# Mutating a minibinder against a bacterial glycosyltransferase

The surface we looked at was mostly helical: two helical stretches and their adjoining loops on a bacterial glycosyltransferase family 2 protein. The binder was a 66-residue miniprotein with four strands.

The target sequence: MALVDILIPTYGRKTGLAVVLTSLFGQTFSDFNVIVSDQTKEGETYLESIEIQTLAQALRWQGHEVTLHRHLPRRGLAEQRQFLLEQSSAPYVHYLDDDVLLDPSALHAC

The starting binder: MKERVGFVMIDKNGIGHILFFEIDLDEDEVPTYFGTPPMSIDSPEFQAELARVKEEADRVTIVYEN

Backbone model:
């Protein structure tokens, strides 16, 4: 269990998800785990893509737990955020959209 | 805007992976330009590809297995 769970909703934005995950490697704050919820239609493989899987595995090598959920059917962002919160057992949560690039100190401000 | 990112993963046995991909927020796809199969980081092939990625990428992240 980490101090913070990073909660990332994603829907049809593979590039955005890759950018957000890449930015987590540069963070000076390291006491976090990651939970992703994807509502992209069945048949899409972008959580299973080599880019996303490689990024997730590299985060795990750094000692973070990374959980990737396919959360269907799509019921909208508010429901998706609630689902993500329900998956978390950390004392603190921080939501990240799938289109942000964090600077190295962003998580310290949490 | 496009950014070229090198990503290097090295396991406890000295076996490395290299991925080199482009991130473009104006498109919905992240194509991989190339990668290496798992191979020894001591091999000339790995070192040549690592040098190429360091020259061509806008940034490189290197990650070691705990």
């Amino acid at each position: 269990m980490a101090l913070v769970d990073i909660l990332i909703p994603t829907y049809g934005r593979k590039t955005g998800l890759a950018v957000v995950l890449t930015s987590l490697f540069g963070q000076t704050f390291s006491d976090f785990n990651v939970i992703v919820s994807d509502q992209t239609k069945e048949g899409e493989t972008y959580l299973e893509s080599i880019e996303i899987q490689t990024l997730a595995q590299a985060l795990r090598w750094q000692g973070h737990e990374v959980t990737l959920h396919r959360h269907l059917p799509r019921r909208g962002l508010a429901e998706q955020r609630q689902f993500l919160l329900e998956q978390s057992s950390a004392p603190y949560v921080h939501y990240l959209d799938d289109d942000v690039l964090l600077d190295p100190s962003a998580l310290h401000a949490c | 805007m496009k950014e070229r990112v090198g990503f290097v993963m090295i396991d406890k046995n000295g076996i490395g992976h290299i991925l080199f991909f482009e991130i473009d927020l104006d498109e919905d796809e992240v194509p991989t330009y190339f990668g290496t199969p798992p191979m020894s980081i001591d091999s000339p092939e790995f070192q040549a590809e690592l040098a190429r990625v360091k020259e061509e990428a806008d940034r490189v992240t290197i990650v070691y297995e705990n």

Every structure and every effect on binding came from a computer prediction, and none was measured. A script chose the binder mutations, and each candidate was built on the running best and compared with it. At the outset, the model could not place the binder on the target with confidence.

## Positions across the binder's strands

With V5T/V30N included, the binder was predicted to track the running best closely. Two valines, in strands 1 and 3, became polar, but neither version had a reliable placement, so there were no contacts to compare. The starting design stayed.

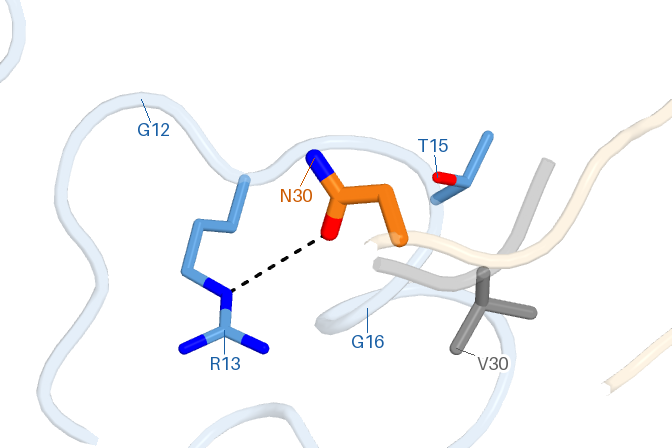
V30N near the target's Gly12, Arg13, Thr15 and Gly16, with the old binder laid onto the new pose, the old side chain gray, the new one orange and target residues blue. Dashes in these pictures mark polar contacts in a single prediction; the description keeps to bonds found in a majority of the models.

For V63I/E65Q, the computed call was weaker binding. It enlarged a strand 4 side chain and removed a charge from the tail. The pose remained uncertain, leaving the drop unexplained.

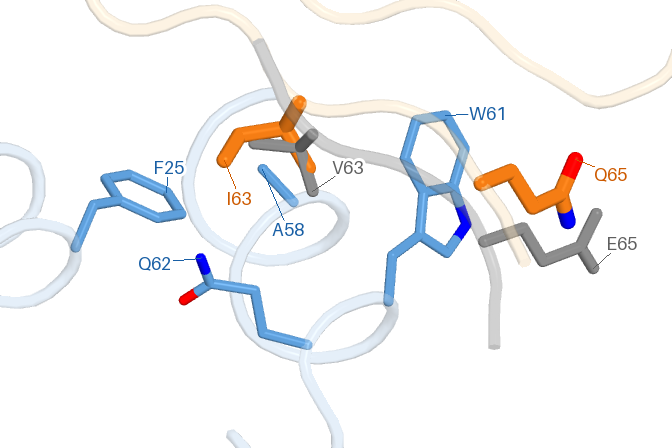
V63I/E65Q with the target's Phe25, Ala58, Trp61 and Gln62.

F7Y/R59E on the binder sent predicted binding down. Strand 1 gained a hydroxyl and a strand 4 charge was reversed, but with no settled pose, neither could be blamed.

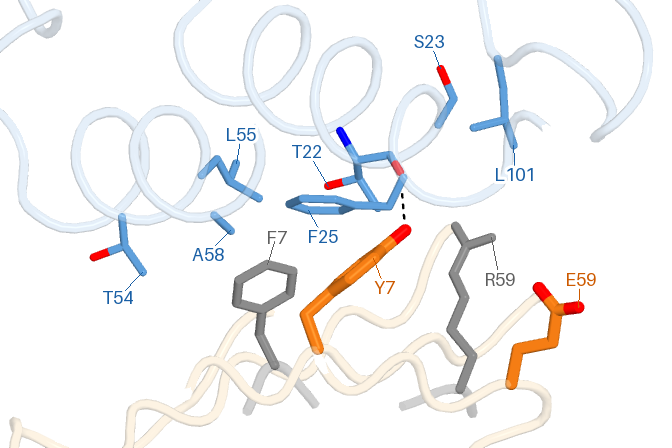
F7Y/R59E among target residues including Thr22, Phe25, Leu55 and Ala58.

The L19A/P31T variant was expected to be better able to bind, and it became the running best. Now there was a pose to read: the binder's Ala19, in strand 2, grazed the target's Thr54, and its Thr31, in strand 3, grazed the target's Glu51. Replacing proline restores a backbone NH and may have suited the strand, though the two mutations were not separated here.

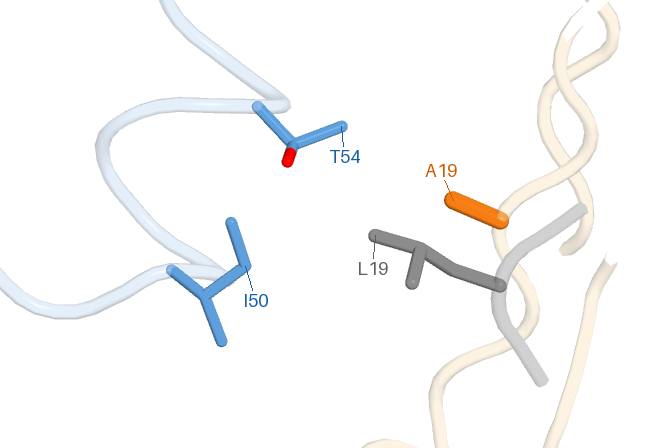
L19A beside the target's Ile50 and Thr54.

Judged against this new running best, T61I conferred essentially no change in predicted binding. Threonine and isoleucine both branch close to the backbone, and either one rested against the target's Phe25 from strand 4. The binder's Val63 also gained packing with the target's Ala58, and its Asn66 a backbone hydrogen bond with Trp61, without a clear benefit. Thr61 stayed.

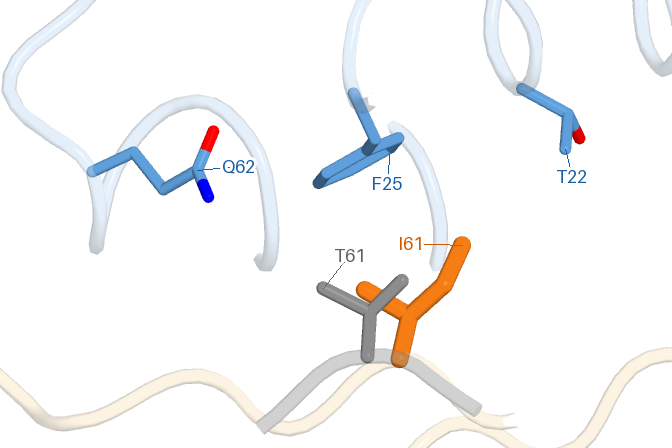
T61I with the target's Thr22, Phe25 and Gln62.

## The side facing the target's Thr15 and Glu51

The complex bearing D24Y/D28R was likely far looser than with the running best. The binder's Asp24 had brushed the target's Thr15, and its Asp28 had hydrogen-bonded to it. With both replaced, the model could no longer place the binder. Losing that bond, or bringing arginine near the target's positive Arg13 and Lys14, may have contributed.

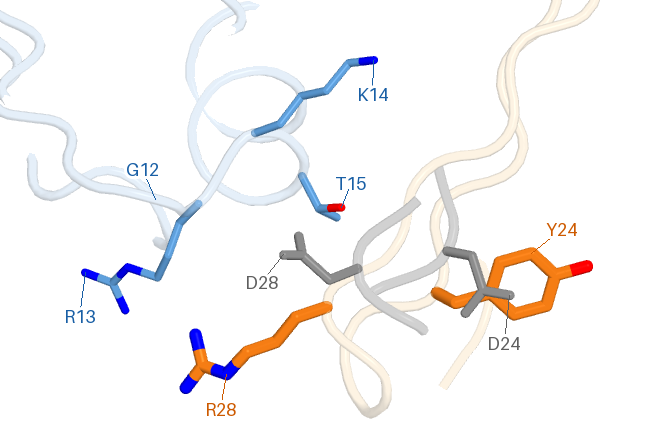
D24Y/D28R near the target's Gly12, Arg13, Lys14 and Thr15.

Carrying F21L/E29R, the binder was predicted to fall far short of the running best. Its Phe21, in strand 2, had lain against the target's Glu51, Thr54 and Leu55, while its Glu29 only skimmed Thr15. The pose became unreliable. Leucine may have been too small to replace the ring, but a charge was reversed too.

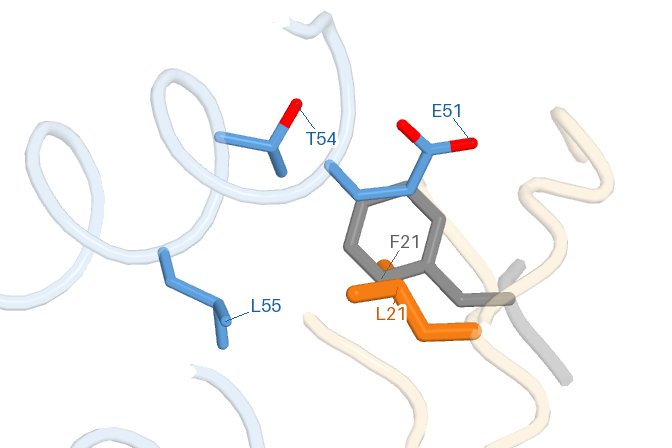
F21L facing the target's Glu51, Thr54 and Leu55.

For D28N/T32L, the call was weakened binding in the model. The binder's Asn28 kept the hydrogen bond to the target's Thr15 and added bonds to the backbone of Gly12, Lys14 and Thr15. But the binder's Thr32 had bonded to the target's Glu51 through both backbone and side chain, and leucine, with no hydroxyl, hardly reached it. Elsewhere the binder's Val63 gained the target's Phe25, while its Met9 lost Gln57 and its Leu25 lost Val19. The Glu51 bonds may have been worth more than the new ones.

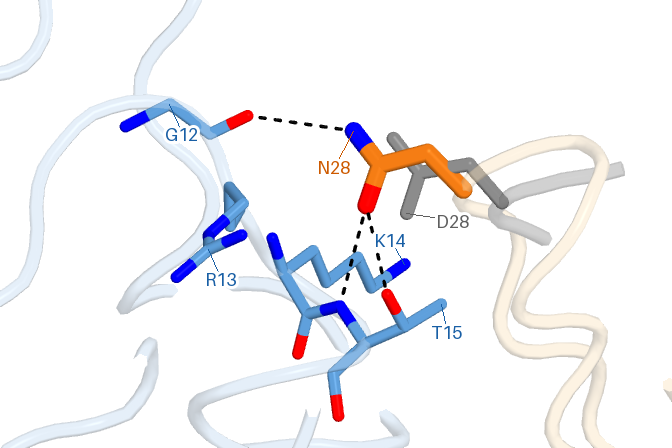
D28N with the target's Gly12, Arg13, Lys14 and Thr15.

F21L/D24S took predicted binding sharply down. The binder again gave up the ring that covered the target's Glu51, Thr54 and Leu55, and again lost its defined placement. Two such results with different partners pointed to Phe21, although F21L was never tried alone.

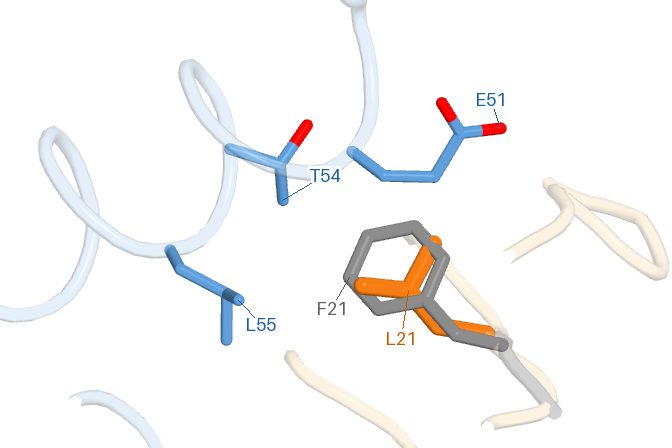
F21L beside the target's Glu51, Thr54 and Leu55.

## The target's Ile50 and the helix from Thr15 to Thr22

The G35A variant was thought to leave the binder better able to bind, and it was carried forward. Glycine in strand 3 had made no consistent contact, whereas alanine just reached the target's Ile50. So light a touch seemed only a partial explanation; alanine may also have steadied the backbone.

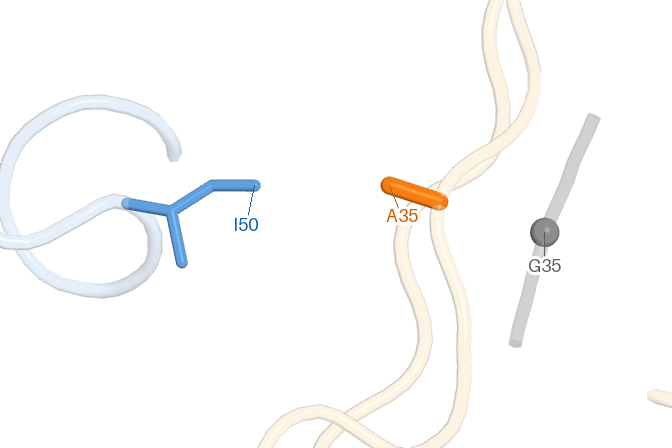
G35A next to the target's Ile50.

Against that running best, I23T conferred greatly diminished predicted binding. The binder's Ile23, in strand 2, had nestled against the target's Thr15, Ala18 and Val19. Threonine made only glancing contact with Ala18 and Val19. This single mutation suggested that the patch needed isoleucine's size and nonpolar surface.

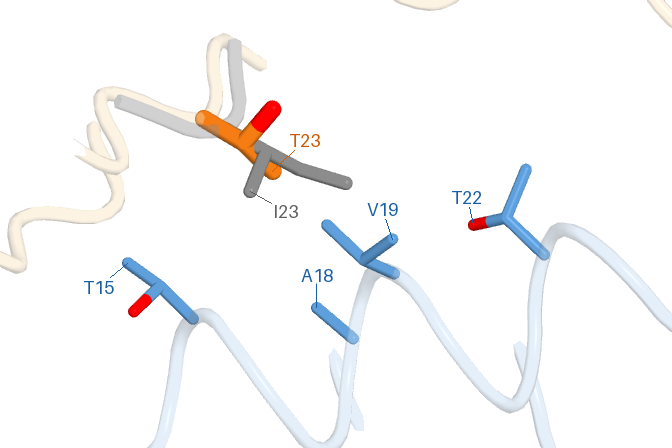
I23T with the target's Thr15, Ala18, Val19 and Thr22.

With V5I/I10V, the modelled complex was much looser. In strand 1, the binder's Ile5 pressed against the target's Thr22, which valine had only grazed, and position 10 stayed in faint contact with the target's Trp61. These contacts did not explain the loss, and closer packing was evidently no guarantee.

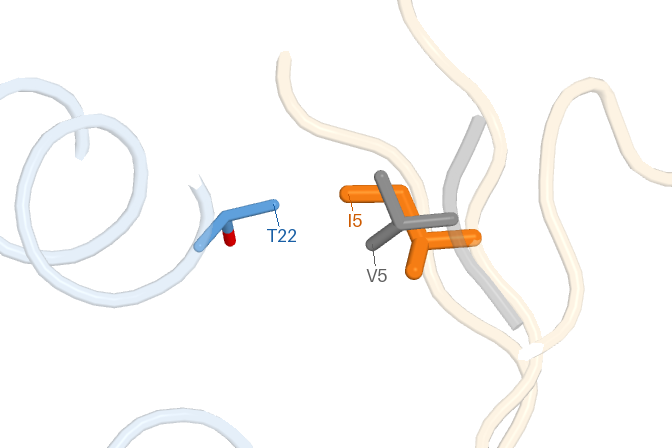
V5I beside the target's Thr22.

## The binder's tail at Trp61 and strand 2 at Thr54

With E65K in place, the binder was expected to keep pace with the running best. Glutamate and lysine both lay against the target's Trp61, so the charge appeared to matter little in this background. The mutation was not kept.

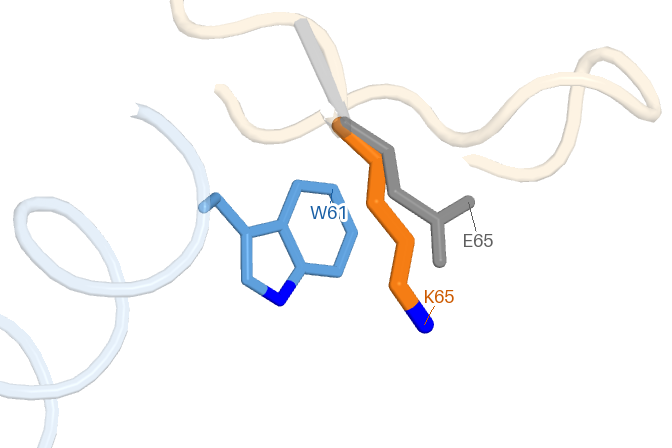
E65K against the target's Trp61.

For E65A, the computed verdict was much weaker binding. Alanine still contacted the target's Trp61, but the binder's Met9 lost its packing with the target's Gln57. A longer side chain may have covered the ring better, though the contacts did little to explain so large a drop.

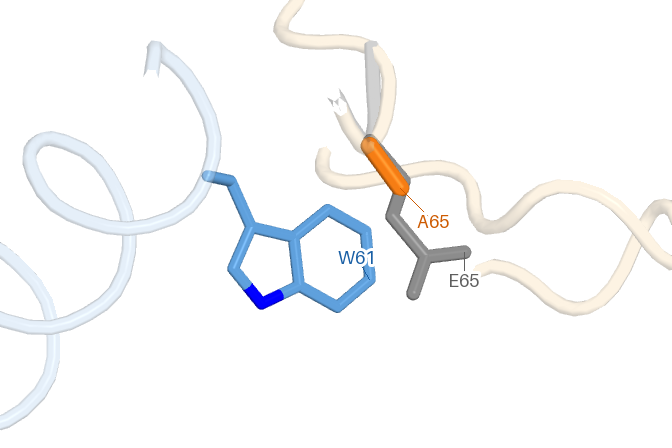
E65A against the target's Trp61.

A19L/E65K moved predicted binding up and became the running best. The binder's Ala19 had only brushed the target's Thr54; the restored leucine packed against both Ile50 and Thr54, while the binder's Lys65 lay on the target's Trp61. Since E65K alone had changed little, leucine's extra nonpolar contact was a plausible contributor, at least alongside lysine.

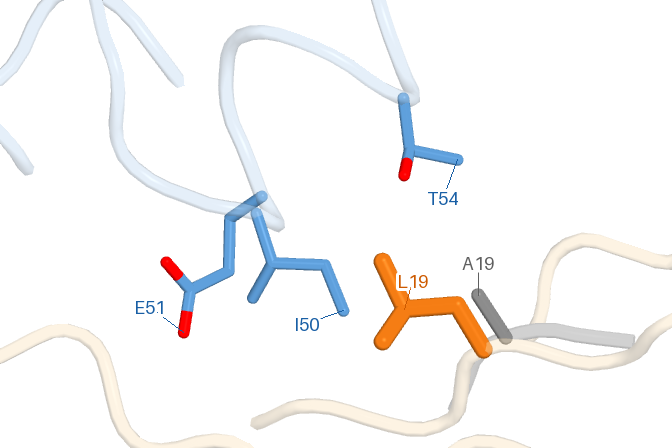
A19L with the target's Ile50, Glu51 and Thr54.

The K65E variant was predicted to be far less able to bind. Lysine had rested on the target's Trp61, and with glutamate back, the model lost confidence in the pose. Lysine can favor an aromatic face through a cation–π interaction, but that alone could not explain why the two residues had been interchangeable beside the binder's Ala19. The benefit of Leu19 apparently depended on Lys65.

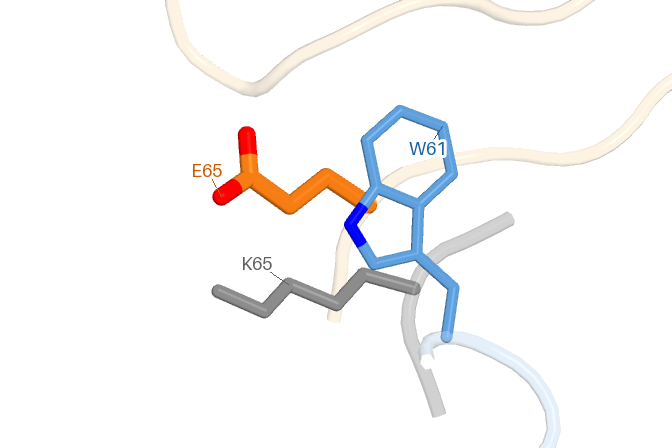
K65E near the target's Trp61.

## Around the target's Phe25 and Arg13

Set against the running best, R59E/V63Y greatly diminished predicted binding. In strand 4, the binder's Arg59 had packed against the target's Thr22, which glutamate scarcely reached. Its Val63 had met the target's Ala58 and Trp61; tyrosine kept Ala58 but traded Trp61 for Phe25 and Gln62. The binder's Thr61 also lost the target's Phe25, and its Leu25 lost Thr15. The bulky ring may have shifted the sheet, but R59E had appeared in an earlier loss too.

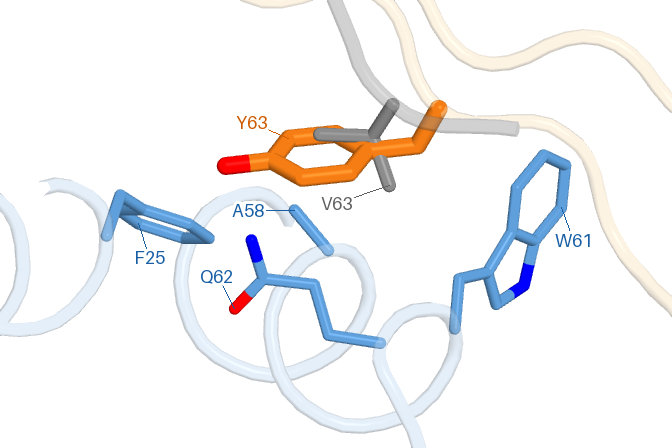
V63Y among the target's Phe25, Ala58, Trp61 and Gln62.

The complex bearing L25E/T61I was likely about as tight as with the running best. The binder's loop residue Leu25 had packed against the target's Thr15 and Val19; glutamate kept Val19 and formed a salt bridge with Arg13. The binder's Ile61 stayed on the target's Phe25. Its Asp11 and Asn66 gained contact with the target's Trp61 and Gln62, respectively, while its Arg59 lost Thr22. Gains and losses may have cancelled, and neither mutation was kept.

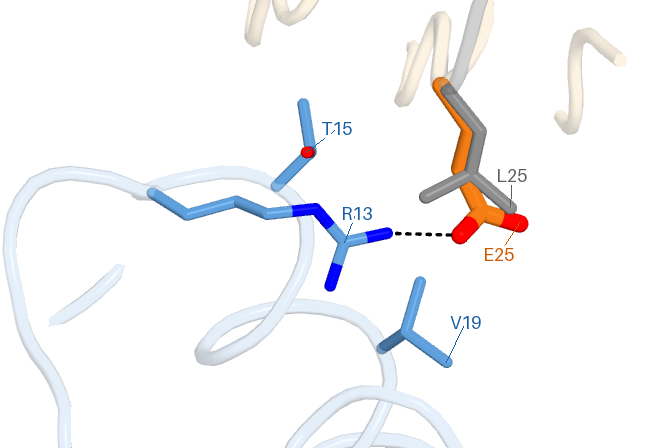
L25E with the target's Arg13, Thr15 and Val19.

## The interface as a whole

The best design overall was the one produced by A19L/E65K. With Leu19 restored, it differed from the start by P31T/G35A/E65K. Its interface was confidently modelled, and its predicted binding was far better than the starting design's.

The final binder: MKERVGFVMIDKNGIGHILFFEIDLDEDEVTTYFATPPMSIDSPEFQAELARVKEEADRVTIVYKN

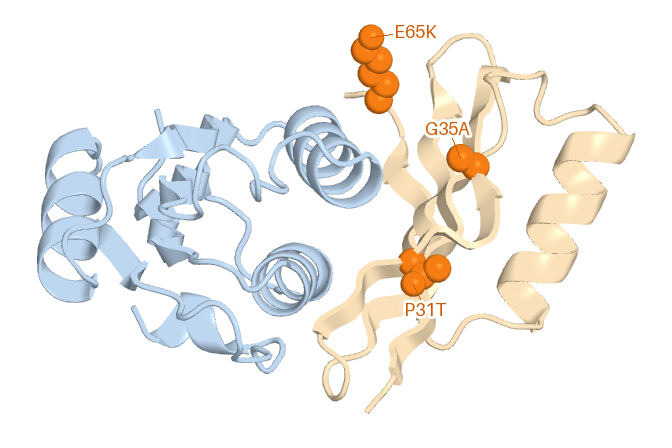
The whole final complex, with the target pale blue, the binder pale orange and the side chains that differ from the start as orange spheres.

The predictions favored a largely nonpolar sheet laid across the target's helices. From strand 2, they favored isoleucine at 23 against the target's Thr15, Ala18 and Val19, probably an aromatic ring at 21 against Glu51 and Leu55, and leucine at 19 against Ile50 and Thr54. That leucine was favored together with lysine at binder position 65, on the target's Trp61. The binder's Val5, Phe7, Met9, Arg59 and Val63 covered the surface from the target's Thr22 and Phe25 to Ala58 and Trp61, though none was tested alone.

In strand 3, the favored design had small polar side chains, Asp28 and Thr32, hydrogen-bonding to the target's Thr15 and Glu51, along with threonine at 31 and alanine in place of glycine at 35. Binder position 61 accepted threonine or isoleucine.

The predictions argued against threonine at binder position 23, alanine at 65, and glutamate at 65 when Leu19 was present. Less certainly, because they came in pairs, they argued against shrinking Phe21, replacing Thr32 with leucine, reversing the charge at 28 or 59, and adding bulk at 5 or 63.